Engineer: The target is the putative mitochondrial coenzyme Q-binding protein COQ10 homolog from Plasmodium, possibly one domain of it: MRIVLLTKITSTVSMNTYKTSFNRRFSSFQNKFIKNKEIIYRNNVDIVCKSHIFFCTILNVDGYKHFLPYVTDSKITEKAERHFKAILQIENILFKEKYNSIIKFNYPTTITVSSEDSKLFNHLITRWIIKEKQNCINVDFYINFRLKNIIYQNFMNLYIKELGKKILYAFIKESQGNNLKNMDDFFPNLIKK

The starting design is a 63-residue minibinder: NKIEALRDIIEFLQDYVDNLSDEEIEEAFKPYQEESGFDKPITREVLEFMISQLKEVLEEEEQ

Backbone model:
């Protein structure tokens, strides 16, 4: 159901042909070139930074709305010794949605973020592993998610490499600013008894 | 190949943008909006954004 029939649509039968043709074509491409149904981005980079600085940059969820692409609101809602809870809002032309996240961490080396089921995600998992090296740190960055909207899921499979790069570079740039934080900034009453 | 498939998808989305009214586009994608529970419709602007981003992917693959 291709090009010639798509030049003009004036009936319900023609509109159904458009709907069927689009999803079939998009899904066929995905099946040939994208091997799994989860959307995955992974990168491993060495950066000039201290591990505690990069770790705290990631943990500073309240600051995300100032530097991450598409994050328009972000707030830590609960702080505990080994986890945070947070609410984030993502907004772009495709969607505007809030979601809850649980951030589990082992200072200063590992952070795992998972999001509860929402209108936007079936699941979202982000993992950071930070290792000290002689003159830098090694950062392993991993995102794994599935969107509930099949059109957006198919599109994001094609776009994730660009988005993942933007996110990683935004954290790197933020970590190299003068906005130094440490763990005490997050736990003034819990830790300092 | 992957490059030709990307060009084909872009052309296909462009045909929707070029040949359907705003209302016809939203009607064509309405089942997918309702399936996910999203409040925002899939509009001409959404298709145009997708085309733009897929063109960037295509340029990267051609290098």

Where do they meet?

Analyst: On a largely helical, hydrophobic surface. The binder's first two helices cover target Tyr18, Phe22, Phe29 and Ile151, while its third helix and the preceding loop lie against target Ile93, Leu94, Tyr152 and Phe155. All structures and outcomes here are computed predictions, with no binding measurements behind them.

Engineer: What does Met50Trp do in the binder's third helix?

Analyst: It is predicted to diminish binding greatly. Methionine rests against target Tyr152 and Phe155, whereas the tryptophan candidate cannot be placed reliably. Its rigid ring may not fit where a flexible chain does.

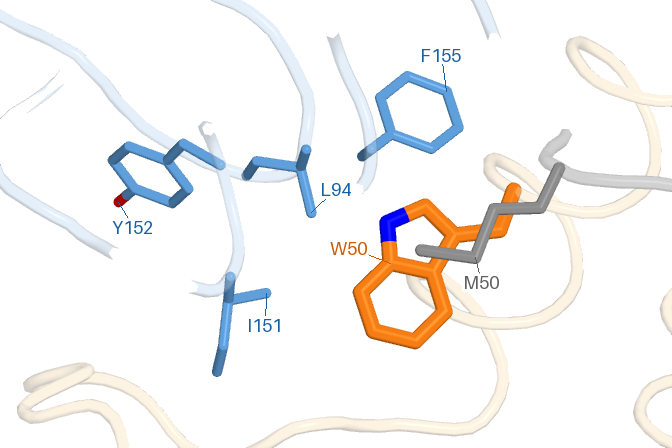
Met50Trp, with the old side chain gray, the new one orange and target Leu94, Ile151, Tyr152 and Phe155 blue. Only one of the repeated predictions is pictured each time, with dashes for its possible hydrogen bonds; the discussion ignores those that don't recur across predictions.

Engineer: And Tyr16His, in the first helix?

Analyst: Predicted binding is weaker. Tyrosine lies against target Tyr18 and Phe22 and hydrogen-bonds to the Tyr18 backbone. The shorter histidine may be unable to do both, though its position is uncertain.

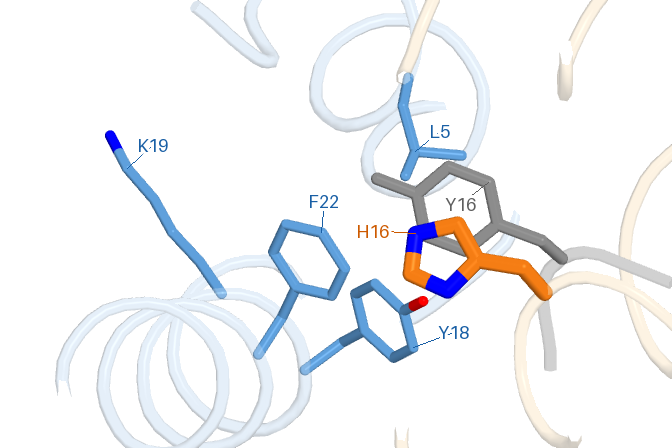
Tyr16His beside target Tyr18, Lys19 and Phe22.

Engineer: What about Phe49Leu, in the third helix?

Analyst: Predicted binding is much weaker. Phenylalanine spans target Ile93, Leu94 and Phe155. No dependable arrangement emerges with leucine, which is also hydrophobic but perhaps covers too little of that patch.

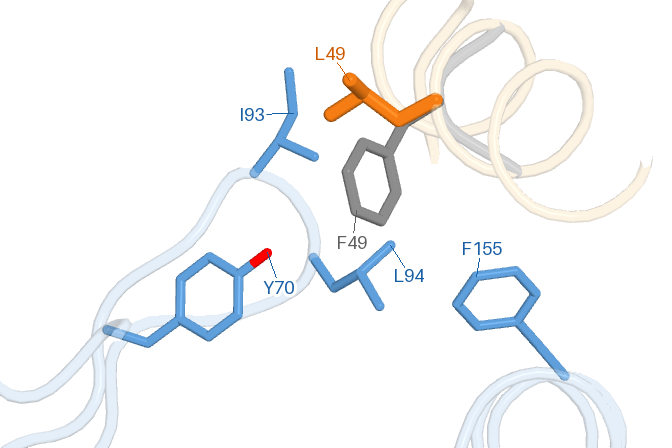
Phe49Leu overlaid on the earlier pose, with target Tyr70, Ile93, Leu94 and Phe155.

Engineer: How does Lys40Tyr fare in the binder's loop?

Analyst: It is predicted to diminish binding sharply. Lysine hydrogen-bonds to the backbone of target Asn92 and Ile93 and leans on Leu94 and Phe95. Tyrosine's placement is unresolved, but it probably cannot mimic an amino group that donates several hydrogen bonds.

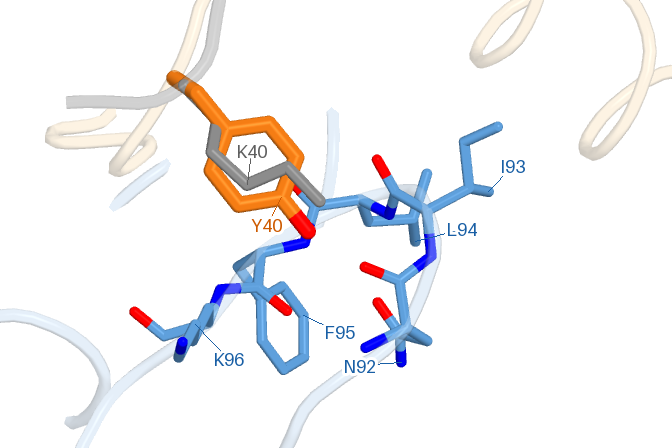
Lys40Tyr overlaid on the earlier pose, with target Asn92 through Lys96.

Engineer: And Ser36Val, in the second helix?

Analyst: Predicted binding is far weaker. Serine touches and hydrogen-bonds to target Asn149. Valine removes the hydroxyl and adds branching that helices tolerate poorly. Either could matter, and the modelled complex is too uncertain to separate them.

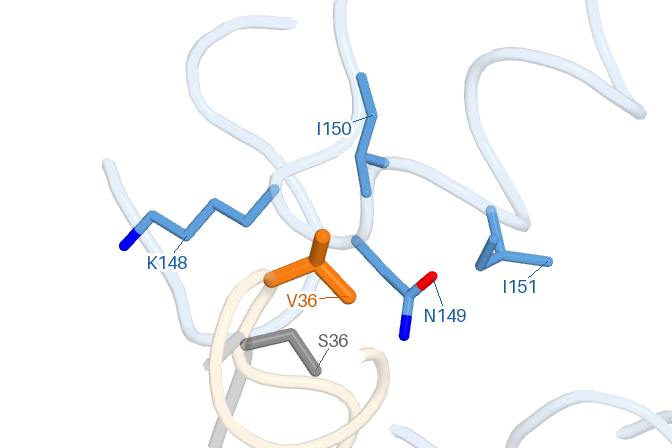
Ser36Val overlaid on the earlier pose, with target Lys148 through Ile151.

Engineer: What happens with Phe29Glu in the same binder helix?

Analyst: This candidate has weaker predicted binding. The binder's ring originally meets target Phe22. Glutamate gives no trustworthy pose, plausibly because a charge is costly beside an aromatic surface.

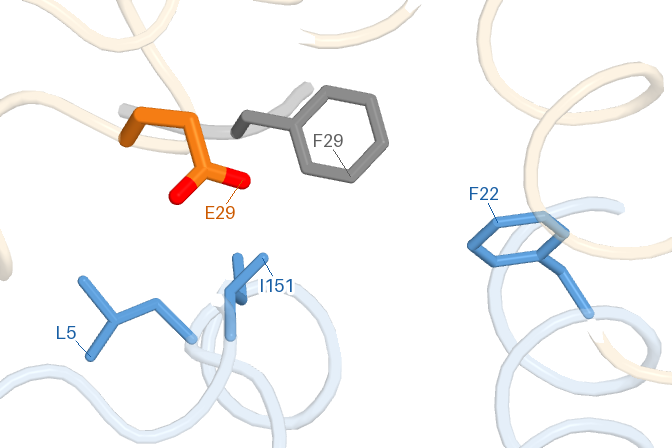
Binder Phe29Glu near target Leu5, Phe22 and Ile151.

Engineer: What about Val46Trp, in the third helix?

Analyst: Predicted binding becomes much weaker. Valine sits against target Ile93 and Leu94. Tryptophan may crowd that loop, although the candidate has no reliable placement to show it.

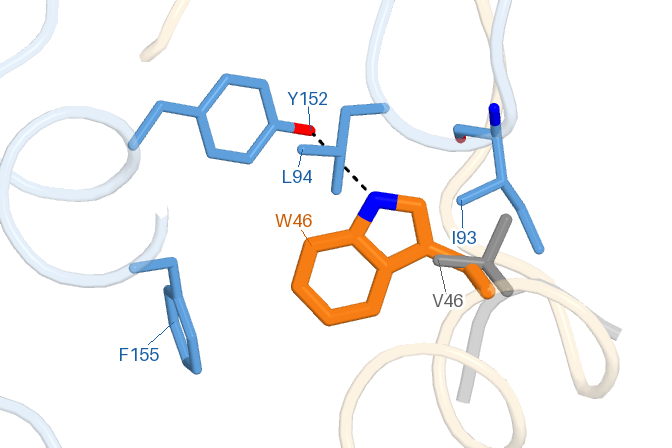
Val46Trp with target Ile93, Leu94, Tyr152 and Phe155.

Engineer: And Val46Ala?

Analyst: It is predicted to boost binding, and this candidate becomes the working design. Alanine only grazes target Ile93, Leu94 and Tyr152, but binder Phe49 now reaches target Tyr70, and binder Met50 reaches target Leu94. A smaller side chain seems to let its neighbours settle in, even as the first helix gives up some contact with target Ser21 and Phe33.

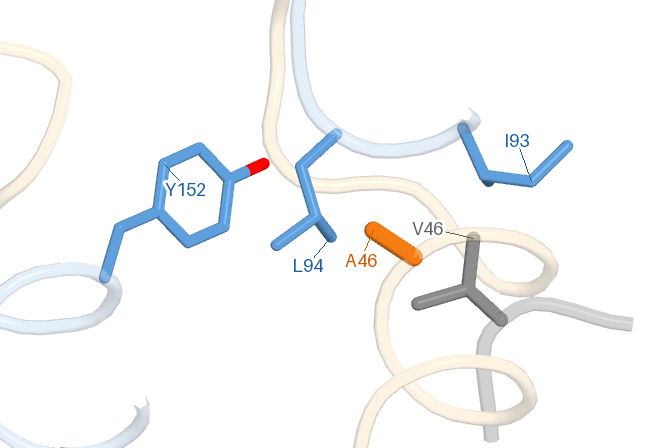
Val46Ala with target Ile93, Leu94 and Tyr152.

Engineer: From there, what does Ala46Met do?

Analyst: Predicted binding is far weaker, so alanine stays. Its light touch on the target gives way to an uncertain pose. Together with the valine and tryptophan results, that suggests little room here, even for a flexible chain.

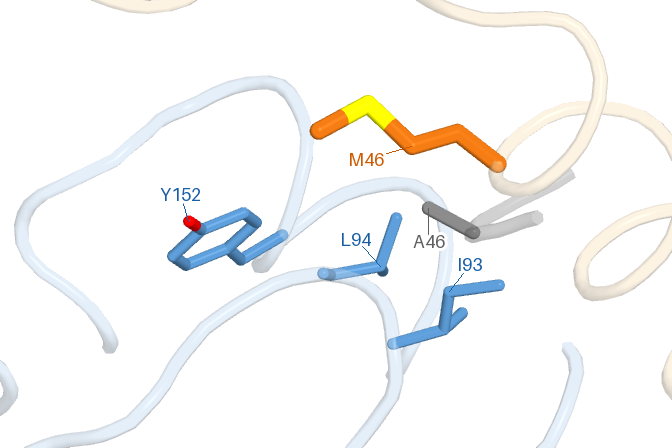
Ala46Met beside target Ile93, Leu94 and Tyr152.

Engineer: How about Ser36Asn?

Analyst: It is predicted to diminish binding greatly. In the working design, serine rests against target Lys148, while asparagine merely brushes Ile150. Added contacts from the second helix to target Met15 and Phe22 do not compensate. Since valine also fares badly, small size may matter more here than polarity alone.

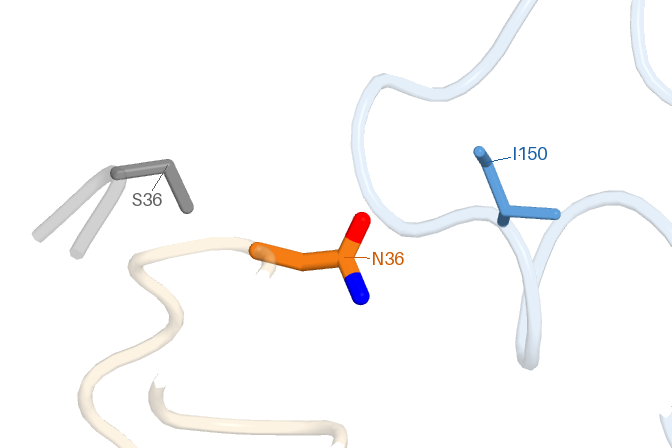
Ser36Asn near target Ile150, with the old binder overlaid on the new pose.

Engineer: And Gln53Trp, in the third helix?

Analyst: Predicted binding is much weaker. Glutamine contacts target Phe155 and hydrogen-bonds to Tyr159. Tryptophan instead hydrogen-bonds to target Tyr70 and lies against Met156 and Tyr159. Meanwhile, binder Tyr16, Phe29 and Tyr32 lose their respective contacts with target Phe22, Ile151 and Ile150. Accommodating the ring may disturb the other side of the interface.

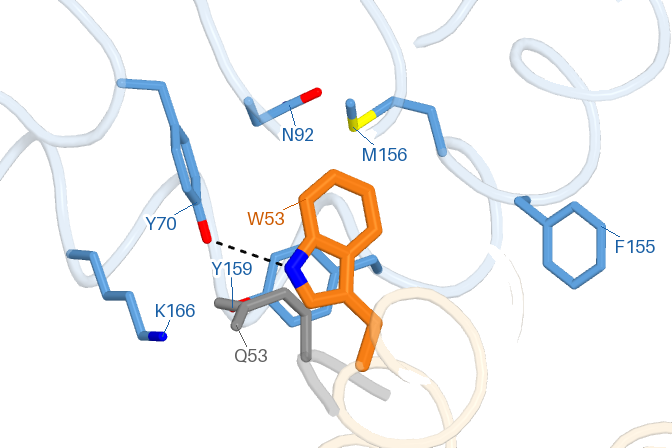
Gln53Trp among target Tyr70, Phe155, Met156 and Tyr159.

Engineer: What does Ile42Trp do in the loop?

Analyst: The prediction is weaker binding. Tryptophan keeps isoleucine's contacts with target Ile151 and Tyr152 and adds Phe22. However, binder Lys40 loses its hydrogen bond to the target Ile93 backbone while gaining a salt bridge to Glu91, and the second helix loses some packing against target Ile150 and Ile151. Those losses may outweigh the gains.

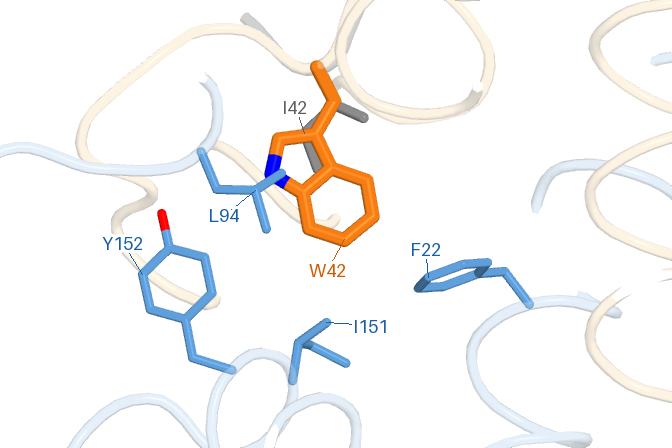
Ile42Trp with target Phe22, Leu94, Ile151 and Tyr152, the old binder overlaid on the new pose.

Engineer: And Ile9Val, in the first helix?

Analyst: Predicted binding is essentially unchanged, and the working design keeps isoleucine. Isoleucine touches target Phe29 and Phe33, while valine touches Phe29 and Leu158. The two branched side chains apparently offer comparable hydrophobic cover.

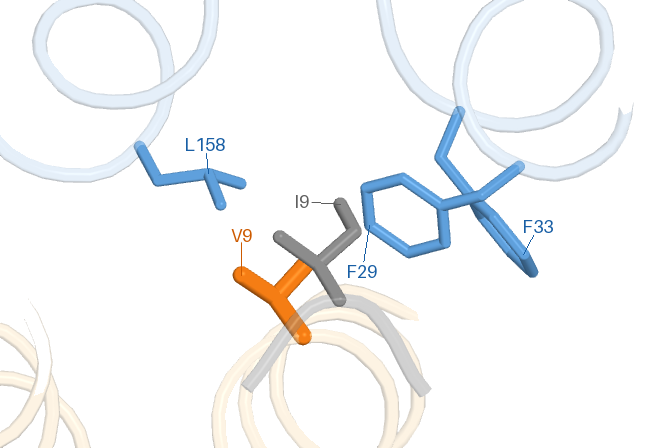
Ile9Val with target Phe29, Phe33 and Leu158.

Engineer: What about Gln53Lys?

Analyst: It is predicted to boost binding greatly, and joins Val46Ala in the working design. Lysine still lies along target Phe155 and Tyr159, but lacks glutamine's hydrogen bond and approaches the like-charged target Lys166. Binder Asp15 also loses touch with target Tyr18. Lysine can interact favorably with aromatic rings, but these contacts do not explain the gain.

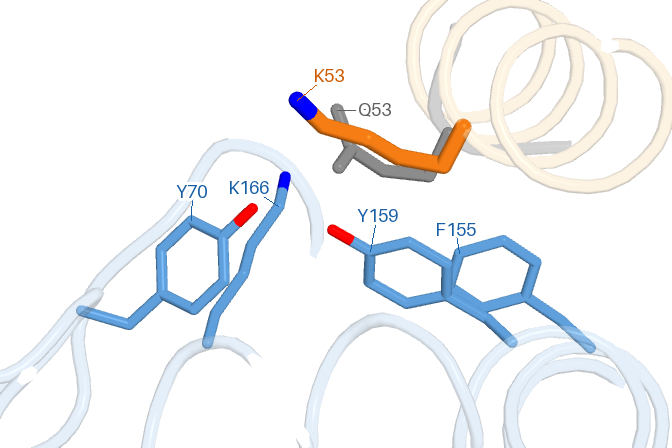
Gln53Lys with target Tyr70, Phe155, Tyr159 and Lys166.

Engineer: How does Ile9Met fare on that background?

Analyst: Predicted binding is stronger, so the change is kept. Isoleucine here meets target Phe29 and Leu158, and methionine keeps both while reaching Phe155. Binder Leu6 also gains target Leu158, and binder Asp15 forms a salt bridge with target Arg25, although binder Phe49 leaves Phe155. The longer, unbranched chain may bridge the target's helices better than isoleucine or valine.

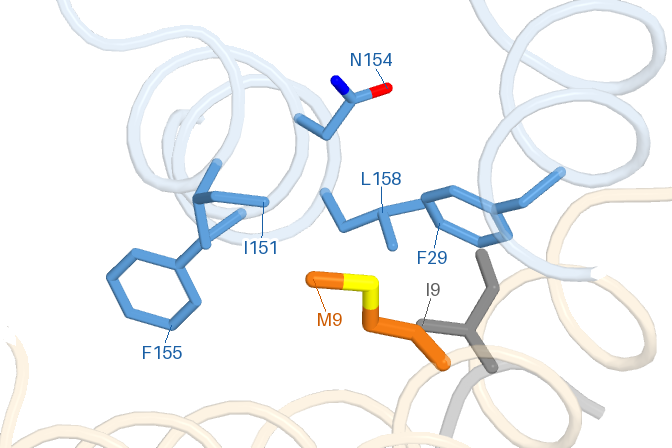
Ile9Met among target Phe29, Ile151, Phe155 and Leu158.

Engineer: And Met50Leu?

Analyst: Predicted binding is far weaker. Leucine retains methionine's contacts with target Leu94, Tyr152 and Phe155 but misses Ile151. Given the tryptophan result too, this pocket seems to need both reach and flexibility.

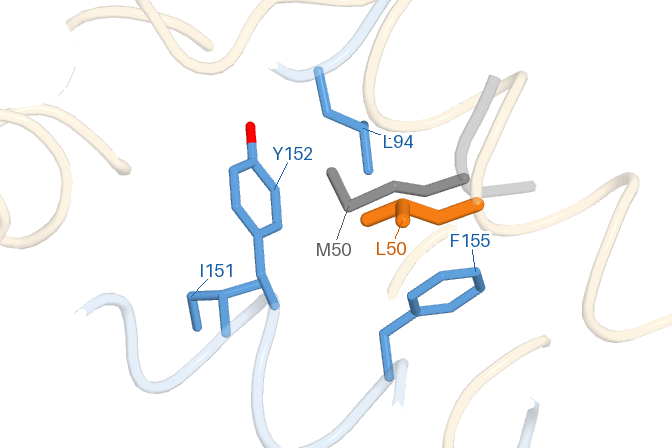
Met50Leu with target Leu94, Ile151, Tyr152 and Phe155.

Engineer: Which design comes out best overall?

Analyst: Ile9Met + Val46Ala + Gln53Lys, with a confidently modelled interface and much stronger predicted binding than the start: NKIEALRDMIEFLQDYVDNLSDEEIEEAFKPYQEESGFDKPITREALEFMISKLKEVLEEEEQ

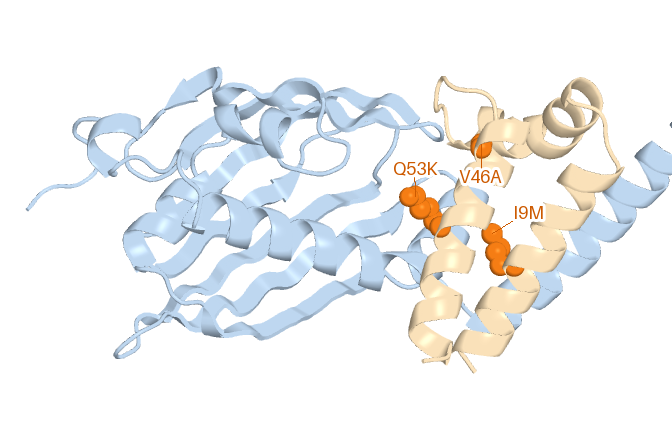
The final complex, with the target pale blue, the binder pale orange and Ile9Met + Val46Ala + Gln53Lys as orange spheres.

Engineer: So what does this target want from a binder?

Analyst: The predictions favor flexible methionines at binder positions 9 and 50, both reaching target Phe155. They favor aromatic rings at binder Tyr16 and Phe29, against target Phe22, and at binder Phe49, against target Ile93 and Leu94. Lysine is preferred at binder position 40, bonding to the target loop's backbone, and at 53, alongside target Phe155 and Tyr159. Binder positions 36 and 46 do best small, as serine and alanine.

They disfavor shortening the side chains at binder positions 16, 49 and 50, placing a negative charge at 29, and putting tryptophan at 42, 46, 50 or 53. A bulky residue can add local contacts while costing others across the interface, whereas a smaller one can leave its neighbours room to pack.